Biochemist: The target is a bacterial sulfurtransferase of the TusA family, and the binder is a 72-residue minibinder.

The target sequence is: MEHEIKKHLNLHGVACPMNFVKTKLALEELESGEYLEVILDEGEPMLNVPRSLKEEGHRVVKVEPIGETFRVVVKKG

The starting binder is: GSDEDLVRELEEALREFQERFPDEDDEDARELKQLAREFIRMVKNNPEFRRRSKSAIRAIIDLLRSELEEAR

In silico complex, binder last:
């Protein structure tokens, strides 16, 4: 499924919790139903950021491996 | 191997989710089912991605199971 990305955020090399803080700030610039693309590292970022986003009412709608990172598409809740 | 076990666990979580949320009219459930199916396909088609995707596999399992728990 192809989503129209409103905002792109590259968090390669950014550790928790700063990666989540930056994702929340980016989502504040969007309206409900709009999509953010986030690039996250393997490991703690992928374990923690999607969970935290769901807890705040957003939805992860796509995860795609890109090299050593993941492209994660988030729908703002 | 342990990455094969994780992919099998993801497949099981998706099957349980599909049984609980069979309706394609539920946009949120449909999108989560599609996310999981596409990710399973990618990691099964490329074992190198599978090895590097353990945290992503776990994250998707957690998302599926979280929705199942909320539905209780």
């Amino acid at each position: 499924m192809e989503h129209e990305i409103k905002k792109h955020l590259n968090l390669h090399g950014v550790a928790c919790p700063m990666n989540f803080v930056k994702t929340k700030l980016a989502l504040e610039e969007l309206e409900s139903g709009e999509y953010l693309e986030v690039i996250l590292d393997e490991g703690e970022p992928m374990l923690n950021v999607p969970r935290s986003l769901k807890e705040e009412g957003h939805r992860v709608v796509k995860v795609e491996p890109i090299g050593e990172t993941f492209r994660v598409v988030v729908k703002k809740g | 191997g342990s990455d094969e076990d994780l992919v099998r666990e993801l497949e099981e979580a998706l099957r349980e989710f599909q049984e609980r949320f069979p309706d394609e009219d539920d946009e949120d459930a449909r999108e989560l089912k599609q996310l999981a199916r596409e990710f399973i396909r990618m990691v099964k088609n490329n074992p190198e991605f599978r090895r590097r995707s353990k945290s992503a596999i776990r994250a998707i399992i957690d998302l599926l199971r979280s929705e199942l728990e909320e539905a209780r």

Where do they meet?

Structural biologist: The binder's second and third helices lie across the target's strands, a neighbouring helix and nearby loops. Every structure and outcome here is a computed prediction, with no experimental measurement behind it. Each mutant is built on and compared with the working design, meaning the best so far.

Biochemist: What happens with aspartate in place of Arg30 and histidine in place of Asp62?

Structural biologist: That is a predicted loss, so we keep the starting design. Neither original residue touches the target steadily. His62, on the third helix, now leans on the target's Arg51, while the binder's Glu31 leaves target Val61 and its Ser66 loses a hydrogen bond to target Lys54. Either mutation could be responsible.

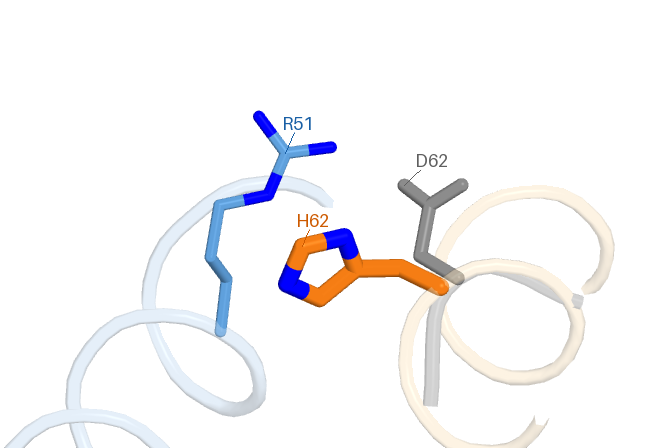
Histidine in place of Asp62 near target Arg51, with the old side chain gray, the new one orange and target residues blue. Here and below, any dashes link polar atoms that lie close in one sampled model; the text follows the consensus of the predictions, so the two can differ.

Biochemist: And isoleucine in place of Ser55?

Structural biologist: It is predicted to be strongly deleterious. Ser55, on the third helix, hydrogen-bonds to the target's Glu42 and Gly43 backbone, whereas the mutant has no reliable binding arrangement. Isoleucine lacks the hydroxyl, and its branched side chain probably crowds that loop.

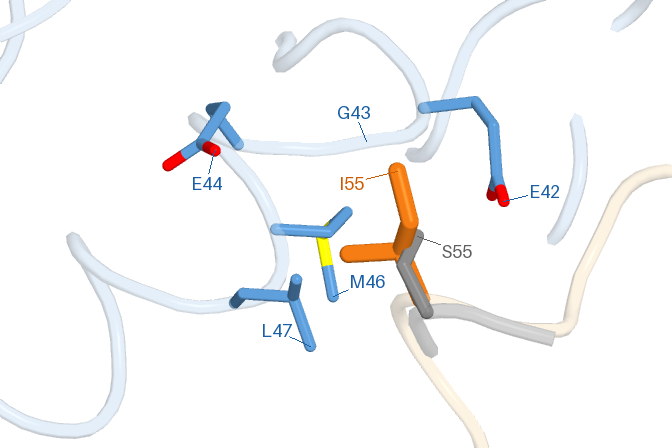
Isoleucine in place of Ser55, overlaid on the earlier pose, with target Glu42, Gly43 and Leu47.

Biochemist: What about leucine in place of Ala56?

Structural biologist: A large predicted loss. Alanine rests against the target's Phe70, and with leucine the binder cannot be placed confidently. There seems to be room for little more than a methyl group.

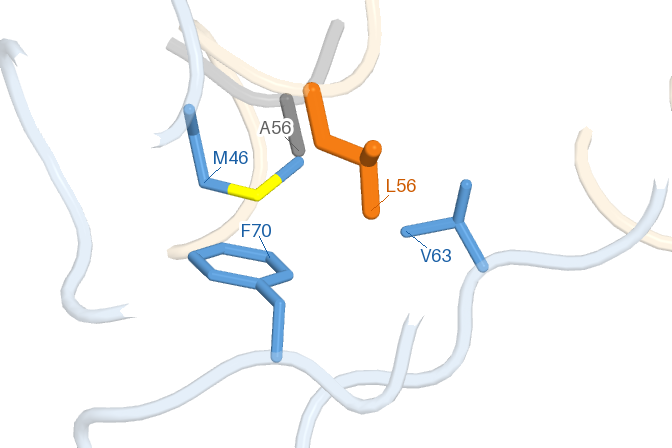
Leucine in place of Ala56, with target Met46, Val63 and Phe70.

Biochemist: Glutamine in place of Glu31, with glutamate in place of Asp62?

Structural biologist: The pair is predicted to be neutral and is not kept. Gln31, on the second helix, touches the target's Val61 as glutamate does. Glu62 gains a salt bridge to target Arg51, but the binder's Ser66 loses its hydrogen bond to target Lys54.

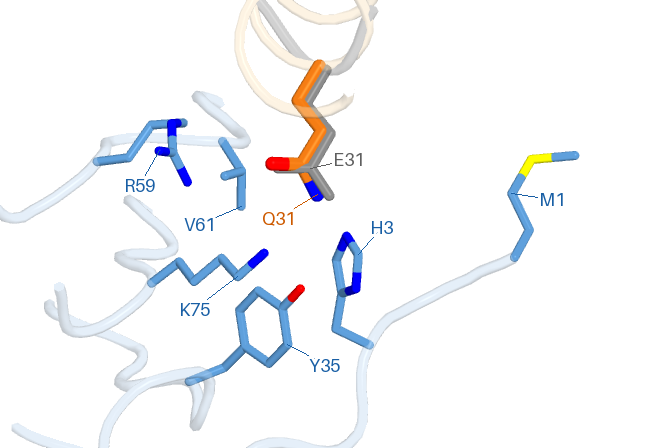
Glutamine in place of Glu31, with target Arg59, Val61 and Lys75.

Biochemist: How does aspartate in place of Glu67 fare?

Structural biologist: It gives a predicted gain and enters the working design. The shorter acid, late in the third helix, keeps the salt bridge to the target's Lys54 without lying against that side chain. Other contacts disappear, including the bridge from binder Glu70 to the same lysine, so the contacts don't explain the gain.

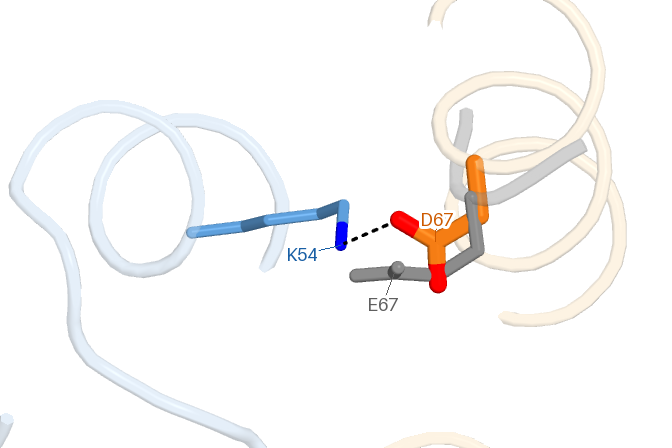
Aspartate in place of Glu67, beside target Lys54.

Biochemist: Now methionine in place of Leu35 and alanine in place of Ser53?

Structural biologist: Together they bring a large predicted loss, and both are dropped. On the second helix, position 35 trades the target's Val60 for Val63 while keeping Val61 and Lys62. Ala53 still touches target Phe70. The missing serine hydroxyl may matter, but the contacts show no clear cause.

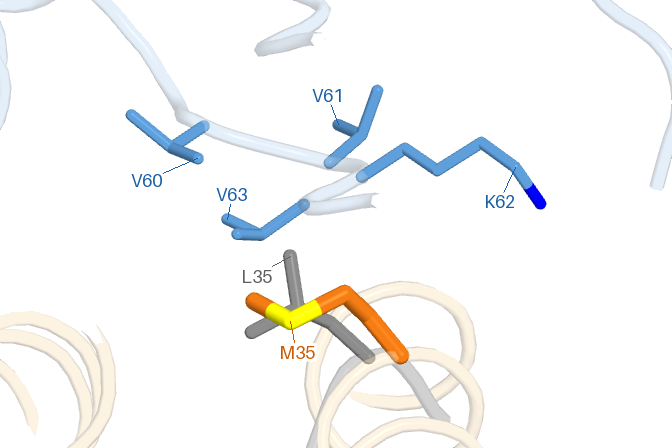
Methionine in place of Leu35, with target Val60, Val61, Lys62 and Val63.

Biochemist: What of valine in place of Ile60, plus glutamate in place of Asp62?

Structural biologist: The prediction is essentially unchanged, so the working design stands. Neither position has a steady target contact beforehand. Val60 in the binder just grazes the target's Val63, and Glu62 pairs with target Arg51, again with no net benefit.

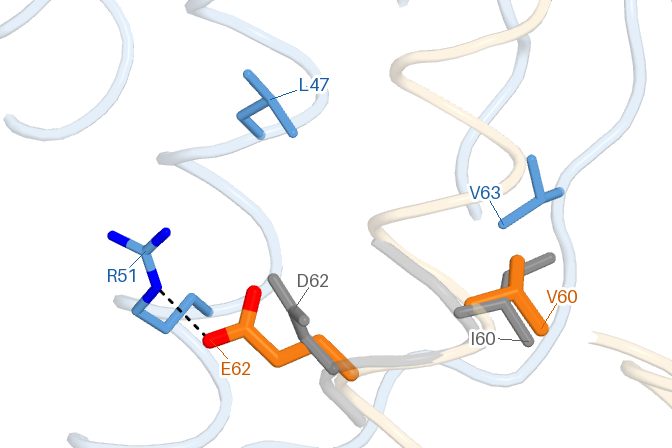
Glutamate in place of Asp62 and valine in place of Ile60, with target Leu47, Arg51 and Val63.

Biochemist: And valine in place of Phe39?

Structural biologist: The predicted loss is severe. The ring reaches from the second helix to the target's Val63 and Pro65, and with valine no convincing complex emerges. Valine is probably too short to cover this nonpolar patch.

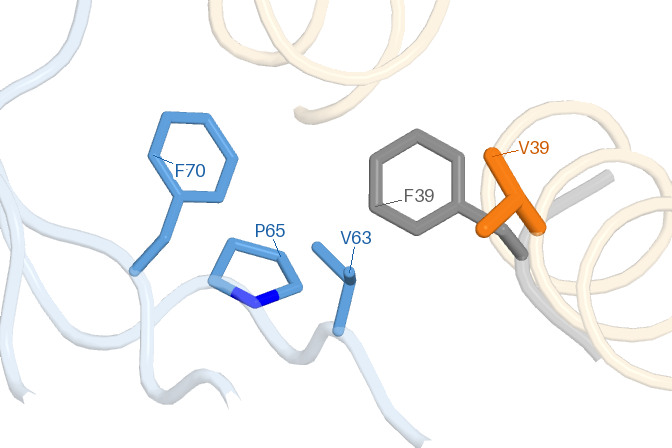
Valine in place of Phe39, with target Val63, Pro65 and Phe70.

Biochemist: Suppose methionine in place of Leu35 comes with valine in place of Arg58?

Structural biologist: That is predicted to be beneficial, and both are carried forward. Met35 again shifts toward the target's Val63, which the binder's Ile60 now touches too. Val58 keeps arginine's contact with target Leu47, plausibly suiting it better as a nonpolar partner. Neither mutation is isolated, though the result points to Ala53 as the likelier problem in the earlier methionine mutant.

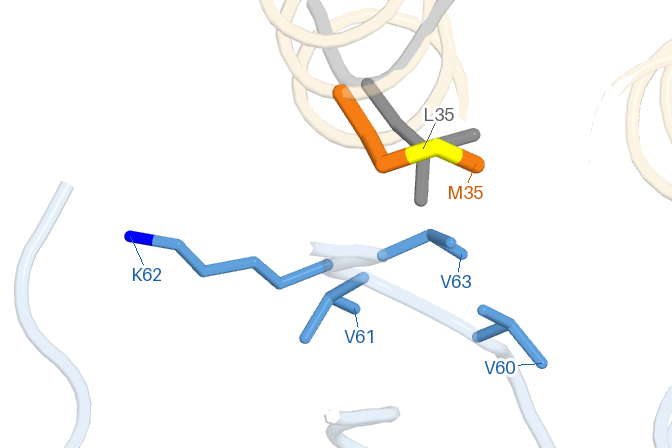
Methionine in place of Leu35, alongside target Val60 through Val63.

Biochemist: What does glutamate in place of Ser55 do?

Structural biologist: It is predicted to be deleterious. Glutamate still sits against the target's Gly43, Met46 and Leu47, but the hydrogen bonds to Glu42 and Gly43 are gone. Taken with isoleucine, this suggests that the loop prefers a small hydrogen-bond donor.

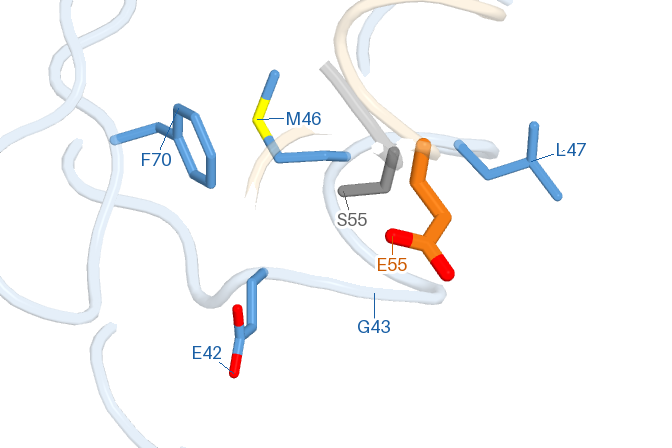
Glutamate in place of Ser55, with target Glu42, Gly43, Met46 and Leu47.

Biochemist: Tyrosine in place of Ala56?

Structural biologist: A heavy predicted loss follows. Alanine in the working design nestles against the target's Met46 and Phe70, while the tyrosine mutant has no dependable placement. As with leucine, bulk probably holds the helix off the surface.

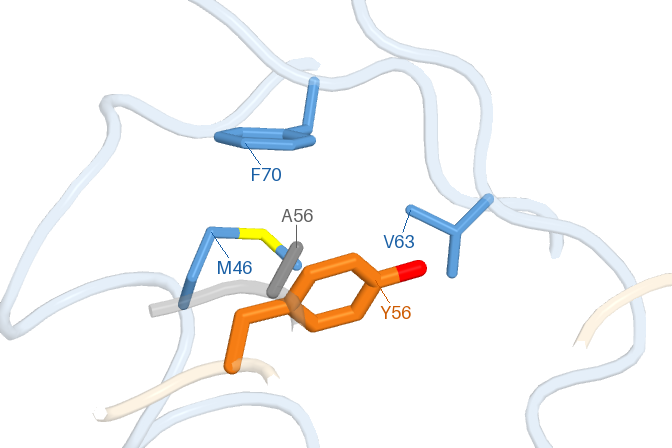
Tyrosine in place of Ala56, with target Met46, Val63 and Phe70.

Biochemist: How about arginine in place of Met35 and leucine in place of Ala59?

Structural biologist: They are predicted to be strongly deleterious. Met35 lies along the target's Val61 to Val63, and Ala59 touches its Met46, but the mutant's position is too uncertain to assign contacts. A charge against those valines could be costly, as could leucine's shape, and the two can't be separated.

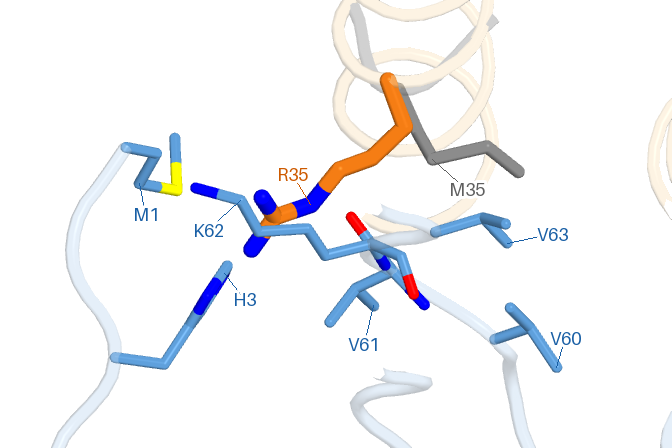
Arginine in place of Met35, overlaid on the earlier pose, with target Val60 through Val63.

Biochemist: And alanine in place of Asp3, with glutamate in place of Gln34?

Structural biologist: This mutant shows a predicted gain and becomes the working design. Position 3, on the first helix, has no stable target contact either way, and position 34, on the second, merely loses a glancing touch with the target's Met1. The contacts leave this gain unexplained.

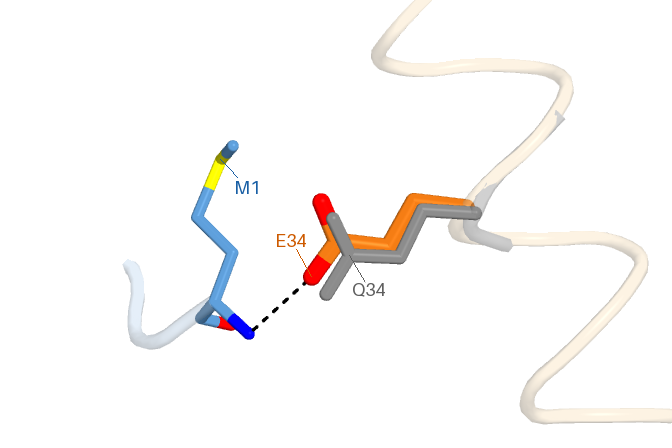
Glutamate in place of Gln34, with target Met1.

Biochemist: What comes of tyrosine in place of Arg52?

Structural biologist: It is predicted to be neutral, so arginine stays. A salt bridge to the target's loop residue Glu68 gives way to a hydrogen bond and packing against it, while binder Ser53 leaves target Phe70. The exchanges may roughly cancel.

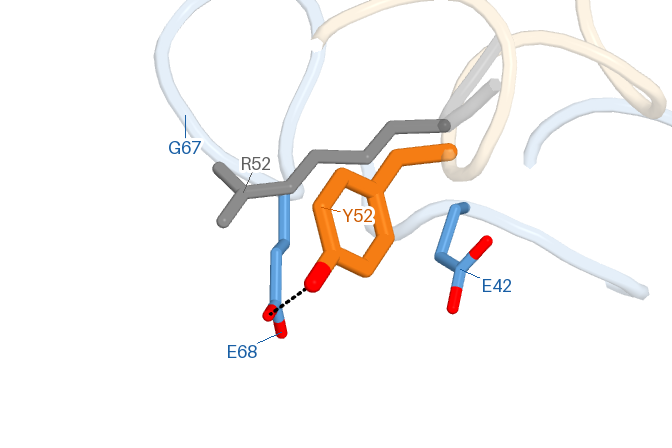
Tyrosine in place of Arg52, with target Glu42, Gly67 and Glu68.

Biochemist: And glutamate in place of Asp62 on its own?

Structural biologist: No real change is predicted, and it isn't kept. In this working design Asp62 already forms a salt bridge with the target's Arg51. Glutamate does the same, so its extra length seems to add nothing.

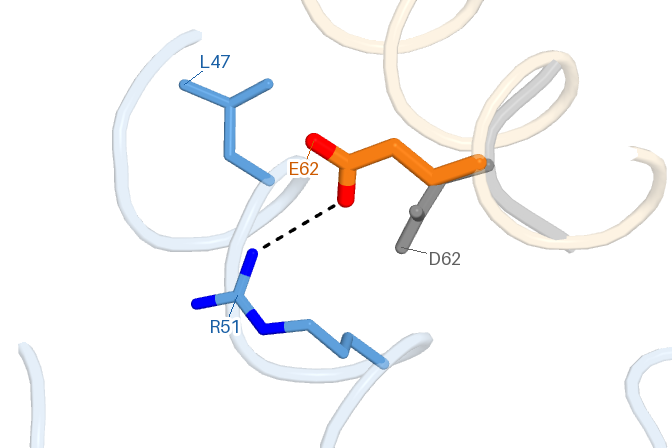
Glutamate in place of Asp62, with target Leu47 and Arg51.

Biochemist: What about aspartate in place of Glu31 and methionine in place of Ala59?

Structural biologist: The combination is predicted to be neutral and is set aside. Position 31 switches its salt bridge from the target's Lys75 to Arg59, and the new methionine reaches target Pro50 as well as Met46. However, the binder's Phe39 and Met42 both leave target Pro65, perhaps offsetting the new contacts.

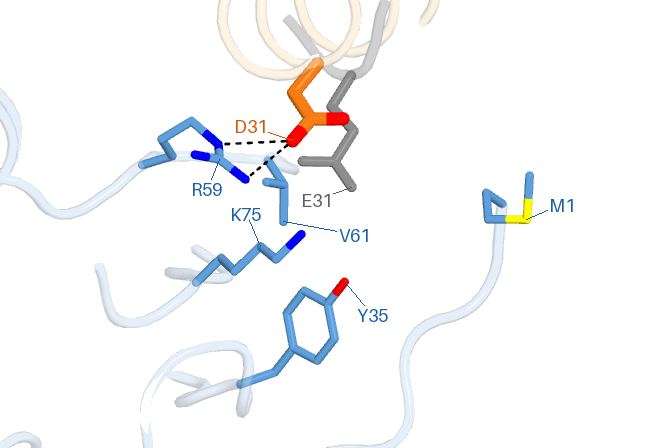
Aspartate in place of Glu31, with target Arg59, Val61 and Lys75.

Biochemist: Lysine in place of Leu32?

Structural biologist: Neither a gain nor a loss is predicted, so it isn't adopted. Leucine, on the second helix, only brushes the target's Arg59 and Val60. Lysine settles against Arg59 but brings positive charge near both that residue and target Lys54, which may cancel the benefit of closer contact.

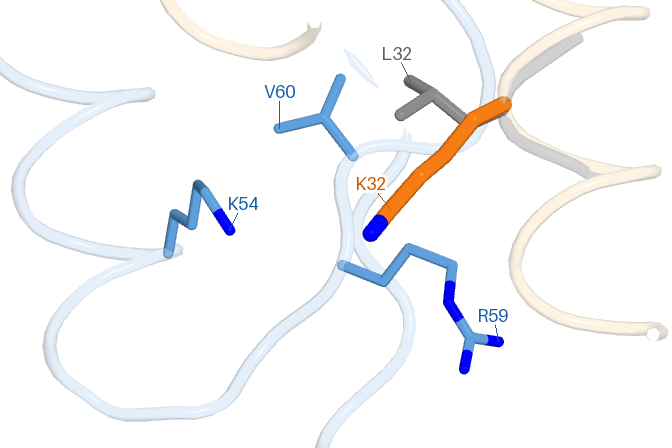
Lysine in place of Leu32, with target Lys54, Arg59 and Val60.

Biochemist: And glutamine in place of Leu32?

Structural biologist: That is a predicted gain, and it is kept. Glutamine also rests against the target's Arg59. Being polar but uncharged, it probably suits these basic surroundings better than leucine while avoiding lysine's repulsion.

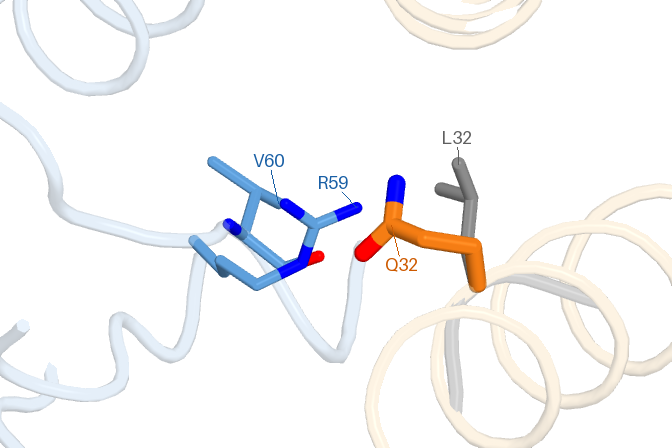
Glutamine in place of Leu32, with target Arg59 and Val60.

Biochemist: Which design comes out best overall?

Structural biologist: That last mutant, which has a confidently modelled interface and a large predicted gain over the start. Its new residues are Ala3, Gln32, Glu34, Met35, Val58 and Asp67.

Its sequence is: GSAEDLVRELEEALREFQERFPDEDDEDAREQKEMAREFIRMVKNNPEFRRRSKSAIVAIIDLLRSDLEEAR

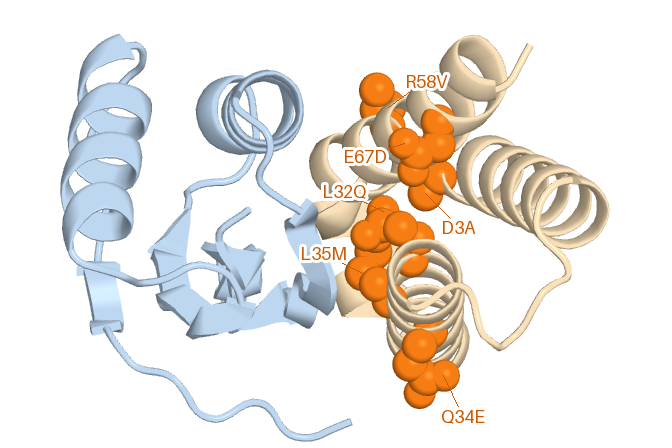
The final complex, with the target pale blue, the binder pale orange and side chains that differ from the start as orange spheres.

Biochemist: So what does this target want from a binder?

Structural biologist: The predictions favor a close-fitting, mostly nonpolar centre. On the binder's third helix, that means a small hydrogen-bond donor, Ser55, at the target's Gly43 backbone, and a tiny side chain, Ala56, against its Met46 and Phe70. On the second helix, it means a large hydrophobic residue, Phe39, over target Val63 and Pro65. Met35 along the target's strand and Val58 beside its Leu47 are favored as a pair.

Around that centre, they favor acidic or neutral polar partners for the target's basic residues: Asp67 for Lys54 and Arg59, Gln32 for Arg59, and either acid at binder position 62 for Arg51. An added salt bridge need not bring a predicted gain, though.

They argue against bulk at binder positions 55 and 56 and against shrinking Phe39. Less certainly, since each comes with a second mutation, they also disfavor arginine at position 35 and removing the hydroxyl of Ser53.